# Substitutions in a minibinder against a bacterial stress-response A/B barrel protein

The surface covered by the binder combined two kinds of chemistry. Hydrophobic side chains from the target's strands and a neighbouring helix formed a nonpolar patch, while the surrounding helices and a loop offered polar and charged groups. The target was a bacterial stress-response A/B barrel domain-containing protein, and the binder was a largely helical chain of 93 residues.

Target sequence: MINHIVLLKCRADIAEQQLSNLFCSLHDLVEKIPGLQSCTSGSNCSPEGMNRGYSHAFYMHFCSEQSRDAYLTHPQHEQVKLLIADALEKTKDNLLVMDF

Starting binder: DRRRRRLLRRLFRRIRIVRFRIRNFHISRRRRHPSSNRRSQSQQAQEIQEVLKATKNLLKEAIKTNGKDDSKEVKKYEKQIDEAEQKFLLMFI

Structure prediction before any mutation:
């Protein structure tokens, strides 16, 4: 069992439709990638301002390390990575990844 | 120019950190053997390392030389490092 958490610093000038398309594309991967069991995503709604600039997140659940590893280079996911790259701020530390 | 050299040395430190992280990725992945995934990620990591190695060598020579403050030079190196860091991070999401 692998919990894959990704925090994103999305560009302030990004259109809401572009973000919606990105996260819909991520959610669609559940039906396309073996071993990817679920995807949850959203914008930061914490009022304390402790998000350190990370504005959005997605969270995926995998049945195994092997399925998570296959996902990282899966062709359908590689296409979505282009959408992620375009959505991100052009700053260092615009992504944070934690697996447990 | 002290400002130019300071900026270039900062970029040199950034490259060393990124290259260290990529080297540690290779060590960690040797213990996991989905061979198709390992080869693709190994190829991506190698490409990033080659760009960073070339950039590091150029920065090392630039730091040794007396040069005029050229913001385009510093921005060019910074862009190359930023792109390499981005490509590496994208391998894991």
């Amino acid at each position: 069992m692998i919990n894959h958490i990704v925090l994103l610093k999305c560009r302030a000038d990004i259109a809401e439709q572009q973000l919606s398309n990105l996260f819909c594309s991520l959610h669609d991967l559940v039906e396309k990638i073996p071993g990817l069991q679920s995807c949850t995503s959203g914008s930061n709604c914490s009022p304390e301002g402790m998000n350190r600039g990370y504005s959005h997140a997605f969270y995926m659940h995998f049945c195994s390390e092997q399925s998570r590893d296959a996902y990282l280079t899966h062709p359908q996911h590689e296409q979505v990575k282009l959408l992620i790259a375009d959505a991100l701020e052009k700053t260092k530390d615009n992504l944070l990844v934690m697996d447990f | 120019d002290r400002r130019r050299r300071r900026l270039l040395r900062r970029l040199f430190r950034r490259i060393r950190i990124v290259r260290f992280r990529i080297r540690n990725f290779h060590i960690s992945r040797r213990r996991r053997h989905p061979s198709s995934n390992r080869r693709s990620q190994s190829q991506q990591a190698q490409e990033i390392q080659e760009v960073l190695k070339a950039t590091k060598n150029l920065l090392k020579e630039a730091i040794k030389t007396n040069g005029k403050d050229d913001s385009k030079e510093v921005k060019k190196y910074e862009k190359q490092i930023d792109e390499a860091e981005q490509k590496f991070l994208l391998m894991f999401i």

All structures and binding effects described here were computed, not measured in experiments. Each round applied substitutions to the best binder so far, called the parent sequence, and compared the variant with it.

## Round 1: arginine 29 to alanine, glutamine 86 to leucine

With Ala29 and Leu86, the design was expected to be a much weaker binder. In the binder's first helix, Arg29 had formed a salt bridge with target Asp69, despite lying near the like-charged Arg68. In its third helix, Gln86 had hydrogen-bonded to target Asn94. Neither new side chain could supply these polar interactions, and the variant could not be placed reliably.

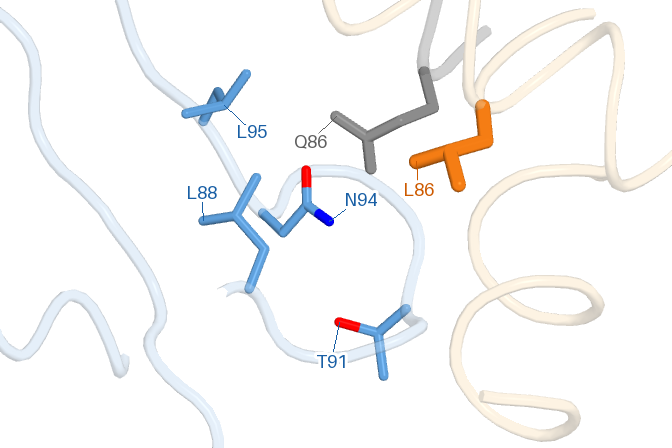
Glutamine 86 to leucine, overlaid on the parent's pose near target Thr91, Asn94 and Leu95, with the old side chain gray, the new one orange and target residues blue. Each close-up shows one of several predicted models, with close polar atoms joined by dashes; the text follows the consensus of the predictions, so the two can differ.

## Round 2: arginine 29 to lysine, proline 34 to alanine, glutamine 44 to glutamate

These substitutions gave what was expected to be a weaker binder. Lysine preserved the charge that had paired with target Asp69. The binder's loop residue Pro34 had made no lasting contact, and Gln44, in its second helix, had only grazed target Thr73 and Glu78. A new negative charge near Glu78 may have been unfavorable, but the variant's position was too uncertain to tell.

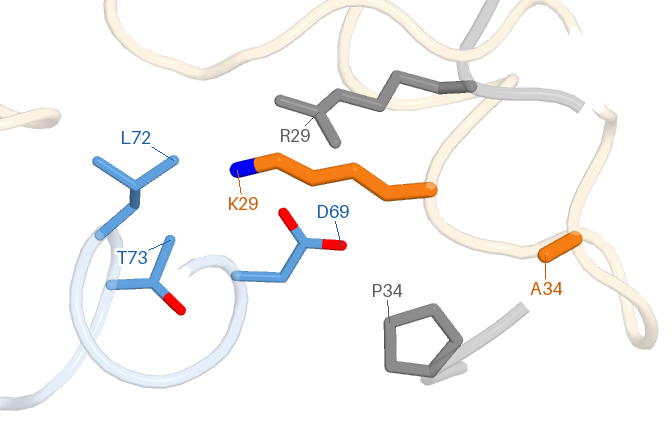
Arginine 29 to lysine and proline 34 to alanine, overlaid on the parent's pose with target Asp69, Leu72 and Thr73.

## Round 3: leucine 89 to phenylalanine, isoleucine 93 to histidine

The design carrying Phe89 and His93 was expected to bind far more weakly. Binder Leu89 had rested against target Leu95. Ile93, the binder's last residue, had nestled among target Val6, Ile84 and Leu95, with backbone hydrogen bonds to His4, Tyr71 and His77. No dependable pose emerged, perhaps because rings fitted poorly where aliphatic side chains had been.

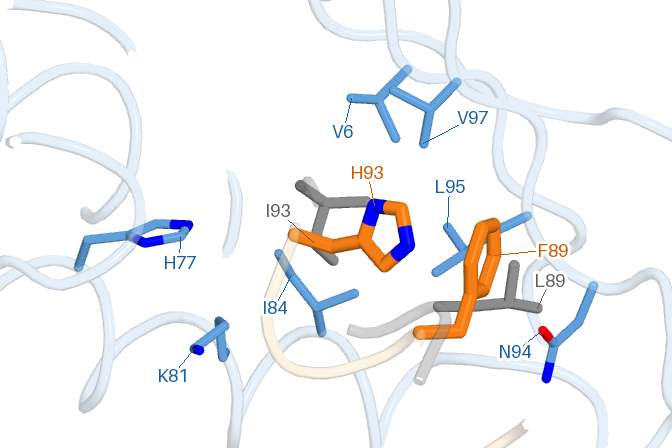
Leucine 89 to phenylalanine and isoleucine 93 to histidine, with target Val6, Ile84 and Leu95.

## Round 4: glutamine 41 to tyrosine, glutamine 86 to methionine

A weaker binder was expected from Tyr41 and Met86 together. Binder Gln41, in the second helix, had lain against target Thr73, and tyrosine added bulk there. Methionine lacked the amide that had bonded to target Asn94. Either change could have contributed, since the variant had no trustworthy placement.

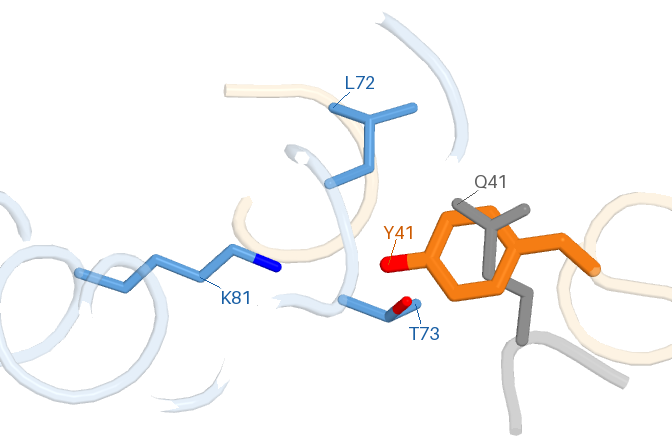
Glutamine 41 to tyrosine, with target Leu72, Thr73 and Lys81.

## Round 5: isoleucine 93 to asparagine

Asn93 alone was expected to make a much weaker binder. Asparagine is close to isoleucine in size, but its polar amide is costly to bury among groups such as target Val6, Ile84 and Leu95. The loss of a reliable pose suggested that this position needed a nonpolar side chain.

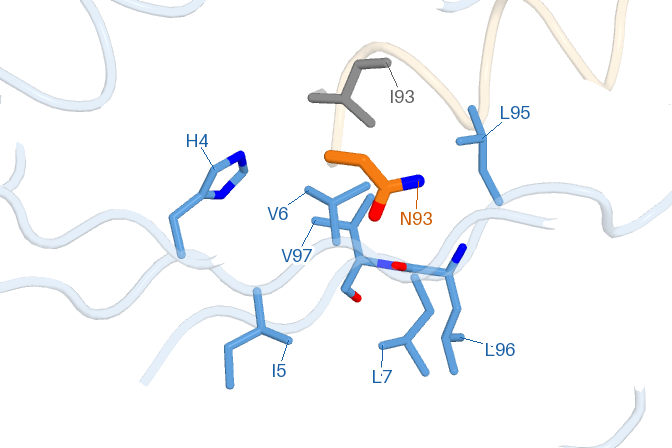
Isoleucine 93 to asparagine, overlaid on the parent's pose near target His4, Val6, Leu95 and Val97.

## Round 6: arginine 32 to histidine, glutamine 41 to proline, phenylalanine 92 to aspartate

This combination was expected to be a far weaker binder, and its pose was unresolved. Histidine could have eased repulsion between binder Arg32, in the first helix, and target Arg68. However, proline risked distorting the helix beside target Thr73, and aspartate put a charge where binder Phe92 had brushed target His4, Leu72 and Val97.

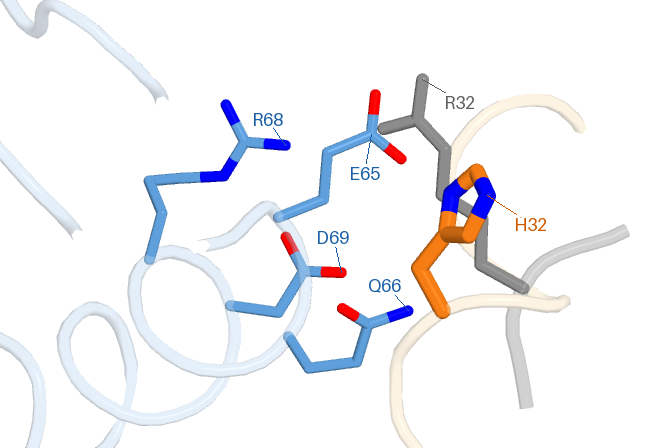
Arginine 32 to histidine, with target Glu65, Arg68 and Asp69.

## Round 7: methionine 91 to histidine

With His91, a much weaker binder was expected. Met91, near the end of the binder's third helix, had made only glancing contact with target Leu72 and Lys81, yet the variant could not be positioned with confidence. Its flexible chain may have fitted where a rigid ring could not.

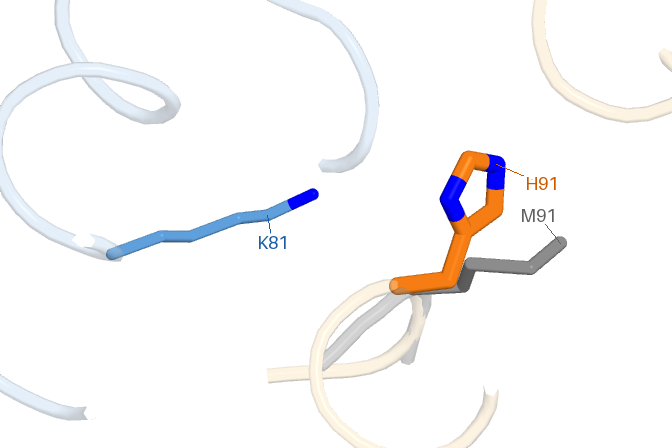
Methionine 91 to histidine, beside target Lys81.

## Round 8: leucine 52 to valine

Val52 was expected to give a stronger binder, and this variant became the parent sequence. Neither side chain at this second-helix position contacted the target consistently, so the effect was presumably indirect.

The binder shifted. Its Arg29 exchanged the salt bridge with target Asp69 for contact with Thr73, and its Asp82, in the third helix, gained a salt bridge with target Lys92. Binder Asn37 left target Ala70, and Gln86 lost its bond to target Asn94.

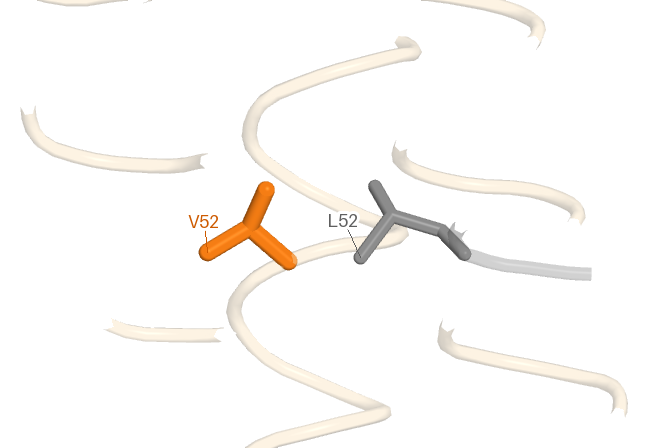
Leucine 52 to valine, with the old binder overlaid on the new pose and no target residue near enough to draw.

## Round 9: aspartate 82 to glutamate

The Glu82 variant was expected to be a weaker binder. Although the longer side chain kept its charge, it lost the salt bridge to target Lys92, and the pose moved. Binder Arg29 left target Thr73, while Arg32 approached the like-charged target Arg68. Hydrogen bonds gained from binder Gln44 to target Glu78 and from Gln86 to target Asn94 apparently did not compensate.

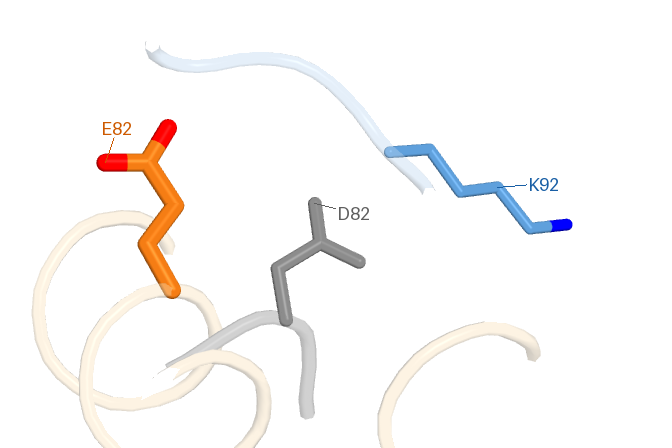
Aspartate 82 to glutamate, beside target Lys92.

## Round 10: aspartate 82 to lysine, leucine 89 to isoleucine, leucine 90 to arginine

Together, these were expected to produce a much weaker binder, with no dependable pose. Lys82 replaced the partner of target Lys92 with a like charge, and Ile89 altered a light contact with target Leu95. Arg90 added positive charge where binder Leu90 had made a backbone hydrogen bond to target Lys81. Repulsion was a plausible cause, though no substitution was isolated.

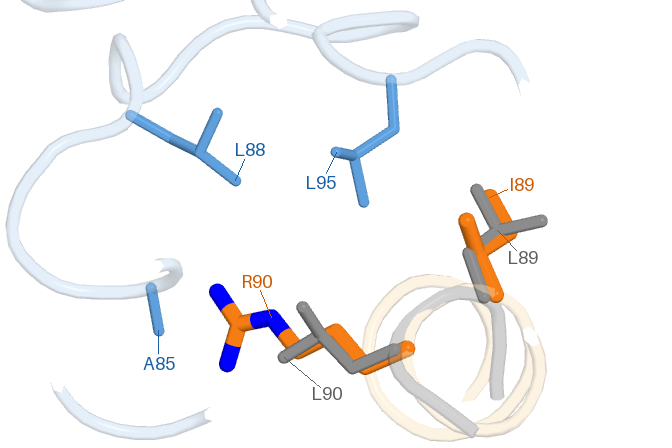
Leucine 89 to isoleucine and leucine 90 to arginine, with target Ala85, Leu88 and Leu95.

## Round 11: phenylalanine 92 to leucine

Leu92 was expected to make the design a far weaker binder. The binder's phenylalanine had only skimmed target His4, Leu72 and Val97, but a smaller hydrophobic replacement left the pose uncertain. Those light contacts did not explain so large an effect.

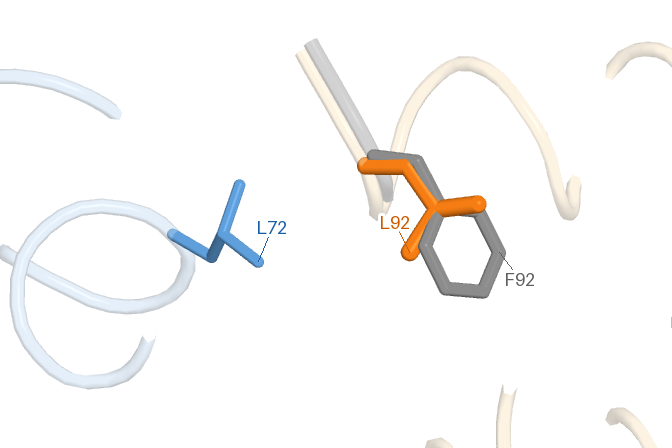
Phenylalanine 92 to leucine, beside target Leu72.

## Round 12: aspartate 82 to asparagine

With Asn82, the design was expected to be an about equally strong binder, and the parent sequence was retained. The neutral amide lost the salt bridge to target Lys92, while binder Gln86 bonded to target Asn94 and Leu89 settled against target Leu95. The salt bridge therefore seemed dispensable.

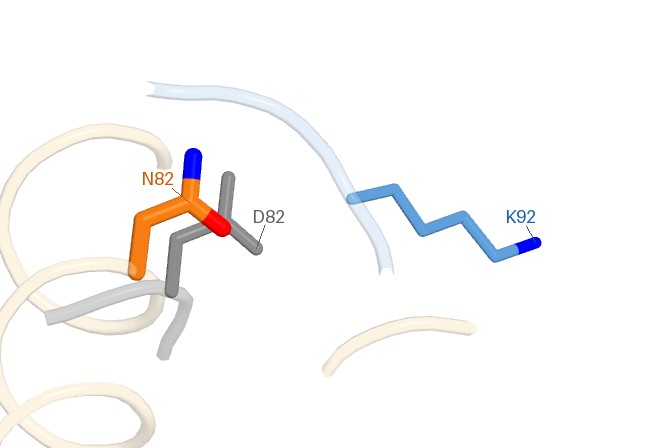
Aspartate 82 to asparagine, beside target Lys92.

## Round 13: aspartate 82 to glutamine, leucine 90 to phenylalanine, phenylalanine 92 to tryptophan

This variant was expected to be a weaker binder. Binder Gln82 only grazed target Lys92, and Trp92 retained the old ring's faint contacts. Phe90 kept the backbone bond to target Lys81 and pressed against Lys81, Ile84, Ala85 and Leu95. Binder Leu89 and Ile93 also gained contact with target Leu95 and Lys81, respectively. More contact thus did not ensure a better prediction.

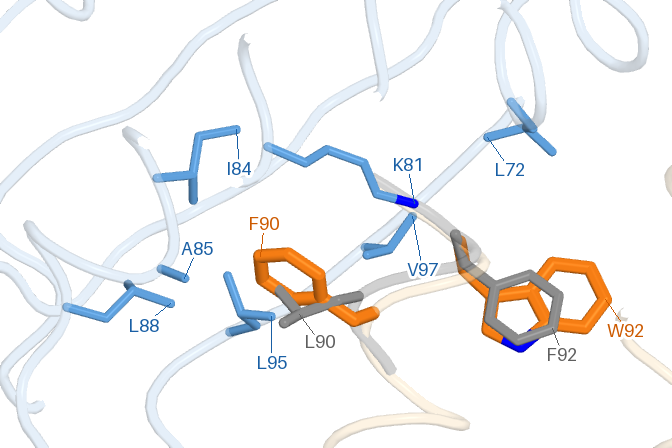
Leucine 90 to phenylalanine and phenylalanine 92 to tryptophan, with target Leu72, Lys81, Ile84, Ala85 and Leu95.

## Round 14: arginine 29 to isoleucine

A weaker binder was expected with Ile29. The binder's arginine had lain against target Leu72 and Thr73, whereas the shorter, branched isoleucine scarcely reached Thr73. The salt bridge between binder Asp82 and target Lys92 also disappeared. Side-chain reach may have mattered in this pose.

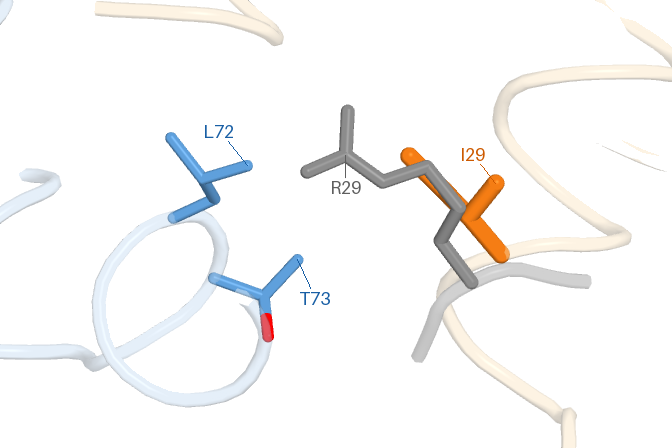
Arginine 29 to isoleucine, with target Leu72 and Thr73.

## Round 15: phenylalanine 92 to tyrosine

The Tyr92 design was expected to be a much weaker binder. Tyrosine added only a hydroxyl to the ring that had brushed target His4, Leu72 and Val97, yet no reliable placement remained. Together with the leucine result, this suggested a position sensitive to both shape and polarity.

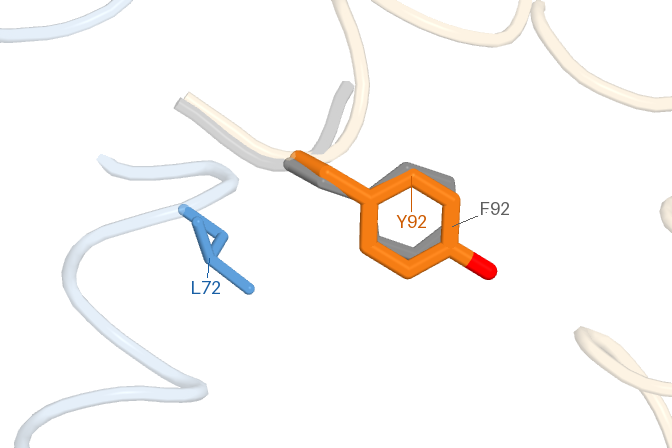
Phenylalanine 92 to tyrosine, beside target Leu72.

## Round 16: methionine 91 to phenylalanine

Phe91 was expected to yield a far weaker binder. Like histidine, it replaced the flexible chain near target Leu72 and Lys81 with a ring and left the pose unresolved. Since this ring was nonpolar, shape seemed a likelier problem than polarity.

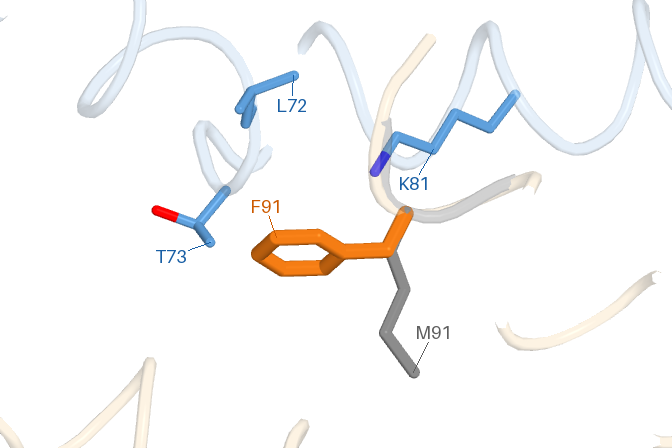
Methionine 91 to phenylalanine, with target Leu72, Thr73 and Lys81.

## Round 17: arginine 29 to methionine, arginine 32 to lysine, isoleucine 93 to valine

These substitutions were expected to make a stronger binder, and all entered the parent sequence. Binder Met29 preserved contact with target Leu72 and Thr73 without a charge, while Lys32 reached target Ala70 where arginine had made no lasting contact. Val93 kept its backbone bonds to target His4 and Tyr71 and its contacts with Val6 and Leu95, losing His77 and Ile84 but gaining Lys81.

Elsewhere, binder Gln86 bonded to target Asn94, Leu89 leaned on target Leu95, and Met91 gained a backbone bond to target Lys81. No single substitution could be credited.

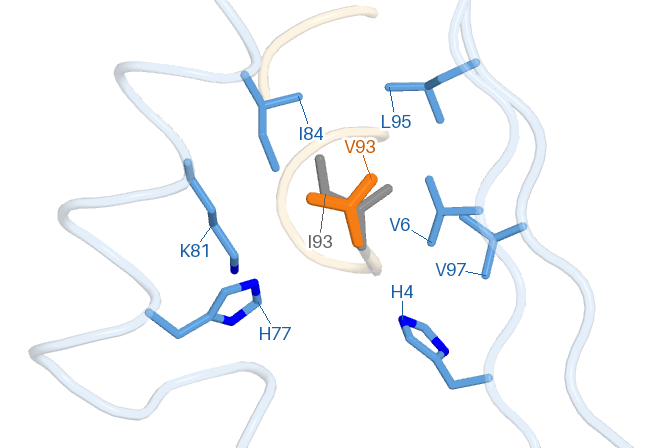
Isoleucine 93 to valine, among target His4, Val6, Lys81, Ile84 and Leu95.

## Round 18: aspartate 82 to isoleucine, glutamine 86 to threonine

With Ile82 and Thr86, the design was expected to be a stronger binder, and both were carried forward. Binder Asp82 no longer had a steady partner, whereas isoleucine sat against target Lys90 and Thr91, whose side chains offer nonpolar surface. Threonine's hydroxyl suited target Asn94, and that hydrogen bond persisted.

Binder Arg14 gained a salt bridge with target Asp93 and touched the like-charged Lys92. Meanwhile, binder Met29 left target Leu72 and Thr73, and Arg30 also left Thr73. Closer engagement of the target's loop may have outweighed these losses.

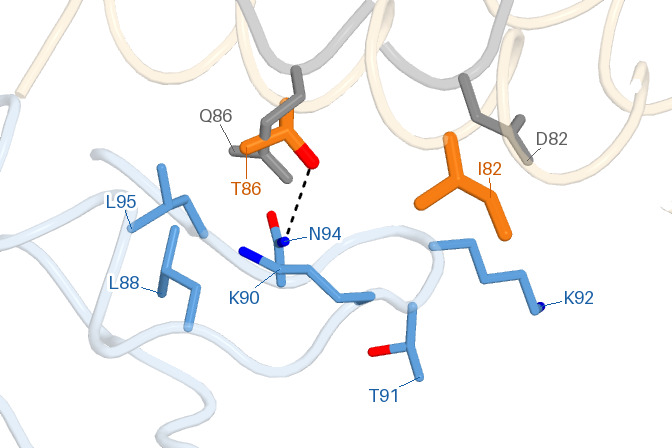
Aspartate 82 to isoleucine and glutamine 86 to threonine, with target Lys90, Thr91 and Asn94.

## Round 19: threonine 86 to valine, valine 93 to leucine

A much weaker binder was expected from Val86 with Leu93. Valine resembles threonine but lacks its hydroxyl, and it only brushed target Thr91 and Asn94. Binder Leu93 kept the backbone bonds and the contacts with target Val6 and Leu95, trading Lys81 for Ile84. Binder Met29 returned to target Leu72 and Thr73, but Arg14 lost target Lys92 and Asp93. A weakened hold on the loop was plausible, although either substitution could have been responsible.

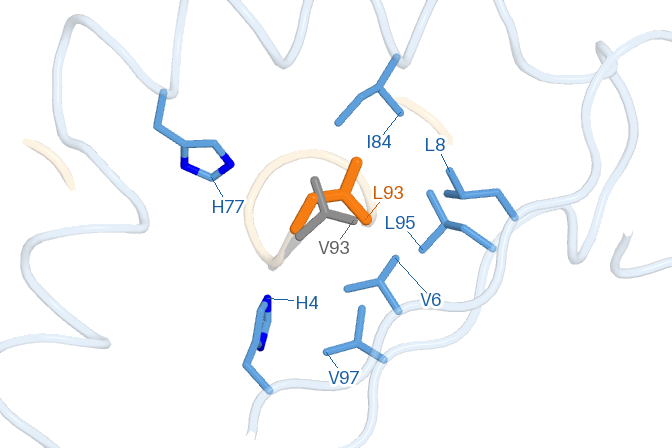
Valine 93 to leucine, among target His4, Val6, Ile84 and Leu95.

## What this target wants from a binder

The best design came from round 18, carrying Met29, Lys32, Val52, Ile82, Thr86 and Val93. It had a confidently modelled interface and was expected to be a much stronger binder than the starting design.

Final binder: DRRRRRLLRRLFRRIRIVRFRIRNFHISMRRKHPSSNRRSQSQQAQEIQEVVKATKNLLKEAIKTNGKDDSKEVKKYEKQIIEAETKFLLMFV

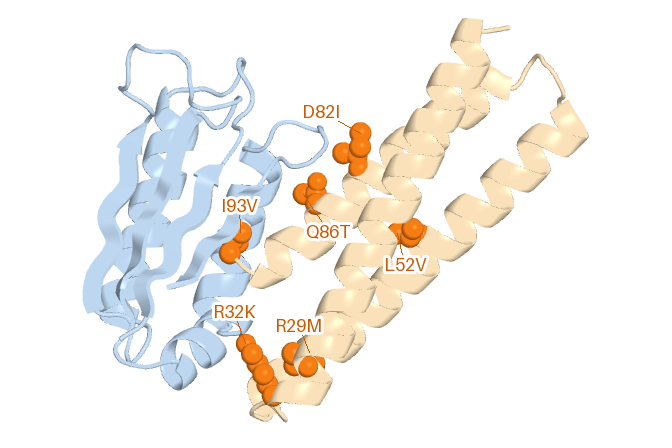
The final complex, with the target pale blue, the binder pale orange and side chains that differ from the start as orange spheres.

The predictions favored an interface carried by the binder's third helix and terminus. A compact, branched nonpolar residue at binder position 93 met target Val6 and Leu95, with backbone bonds to His4 and Tyr71. Binder Leu89 covered target Leu95, and Leu90 covered Ile84, Ala85 and Leu95 while making a backbone bond to Lys81.

Along the target's loop, the favored design offered a hydrophobic side chain at binder position 82 and a hydrogen-bonding one at 86. Binder Arg14 and Arg21 paired with target Asp93, despite the nearby negative charge of binder Glu85. Across the site, binder Arg38 paired with target Asp69, and Gln41 rested on target Thr73. Val52 helped without any steady contact.

The predictions argued against polar residues at binder position 93, rings at 91 and replacement of Phe92. Nonpolar residues at 86 also fared poorly, though they were only tried alongside other substitutions.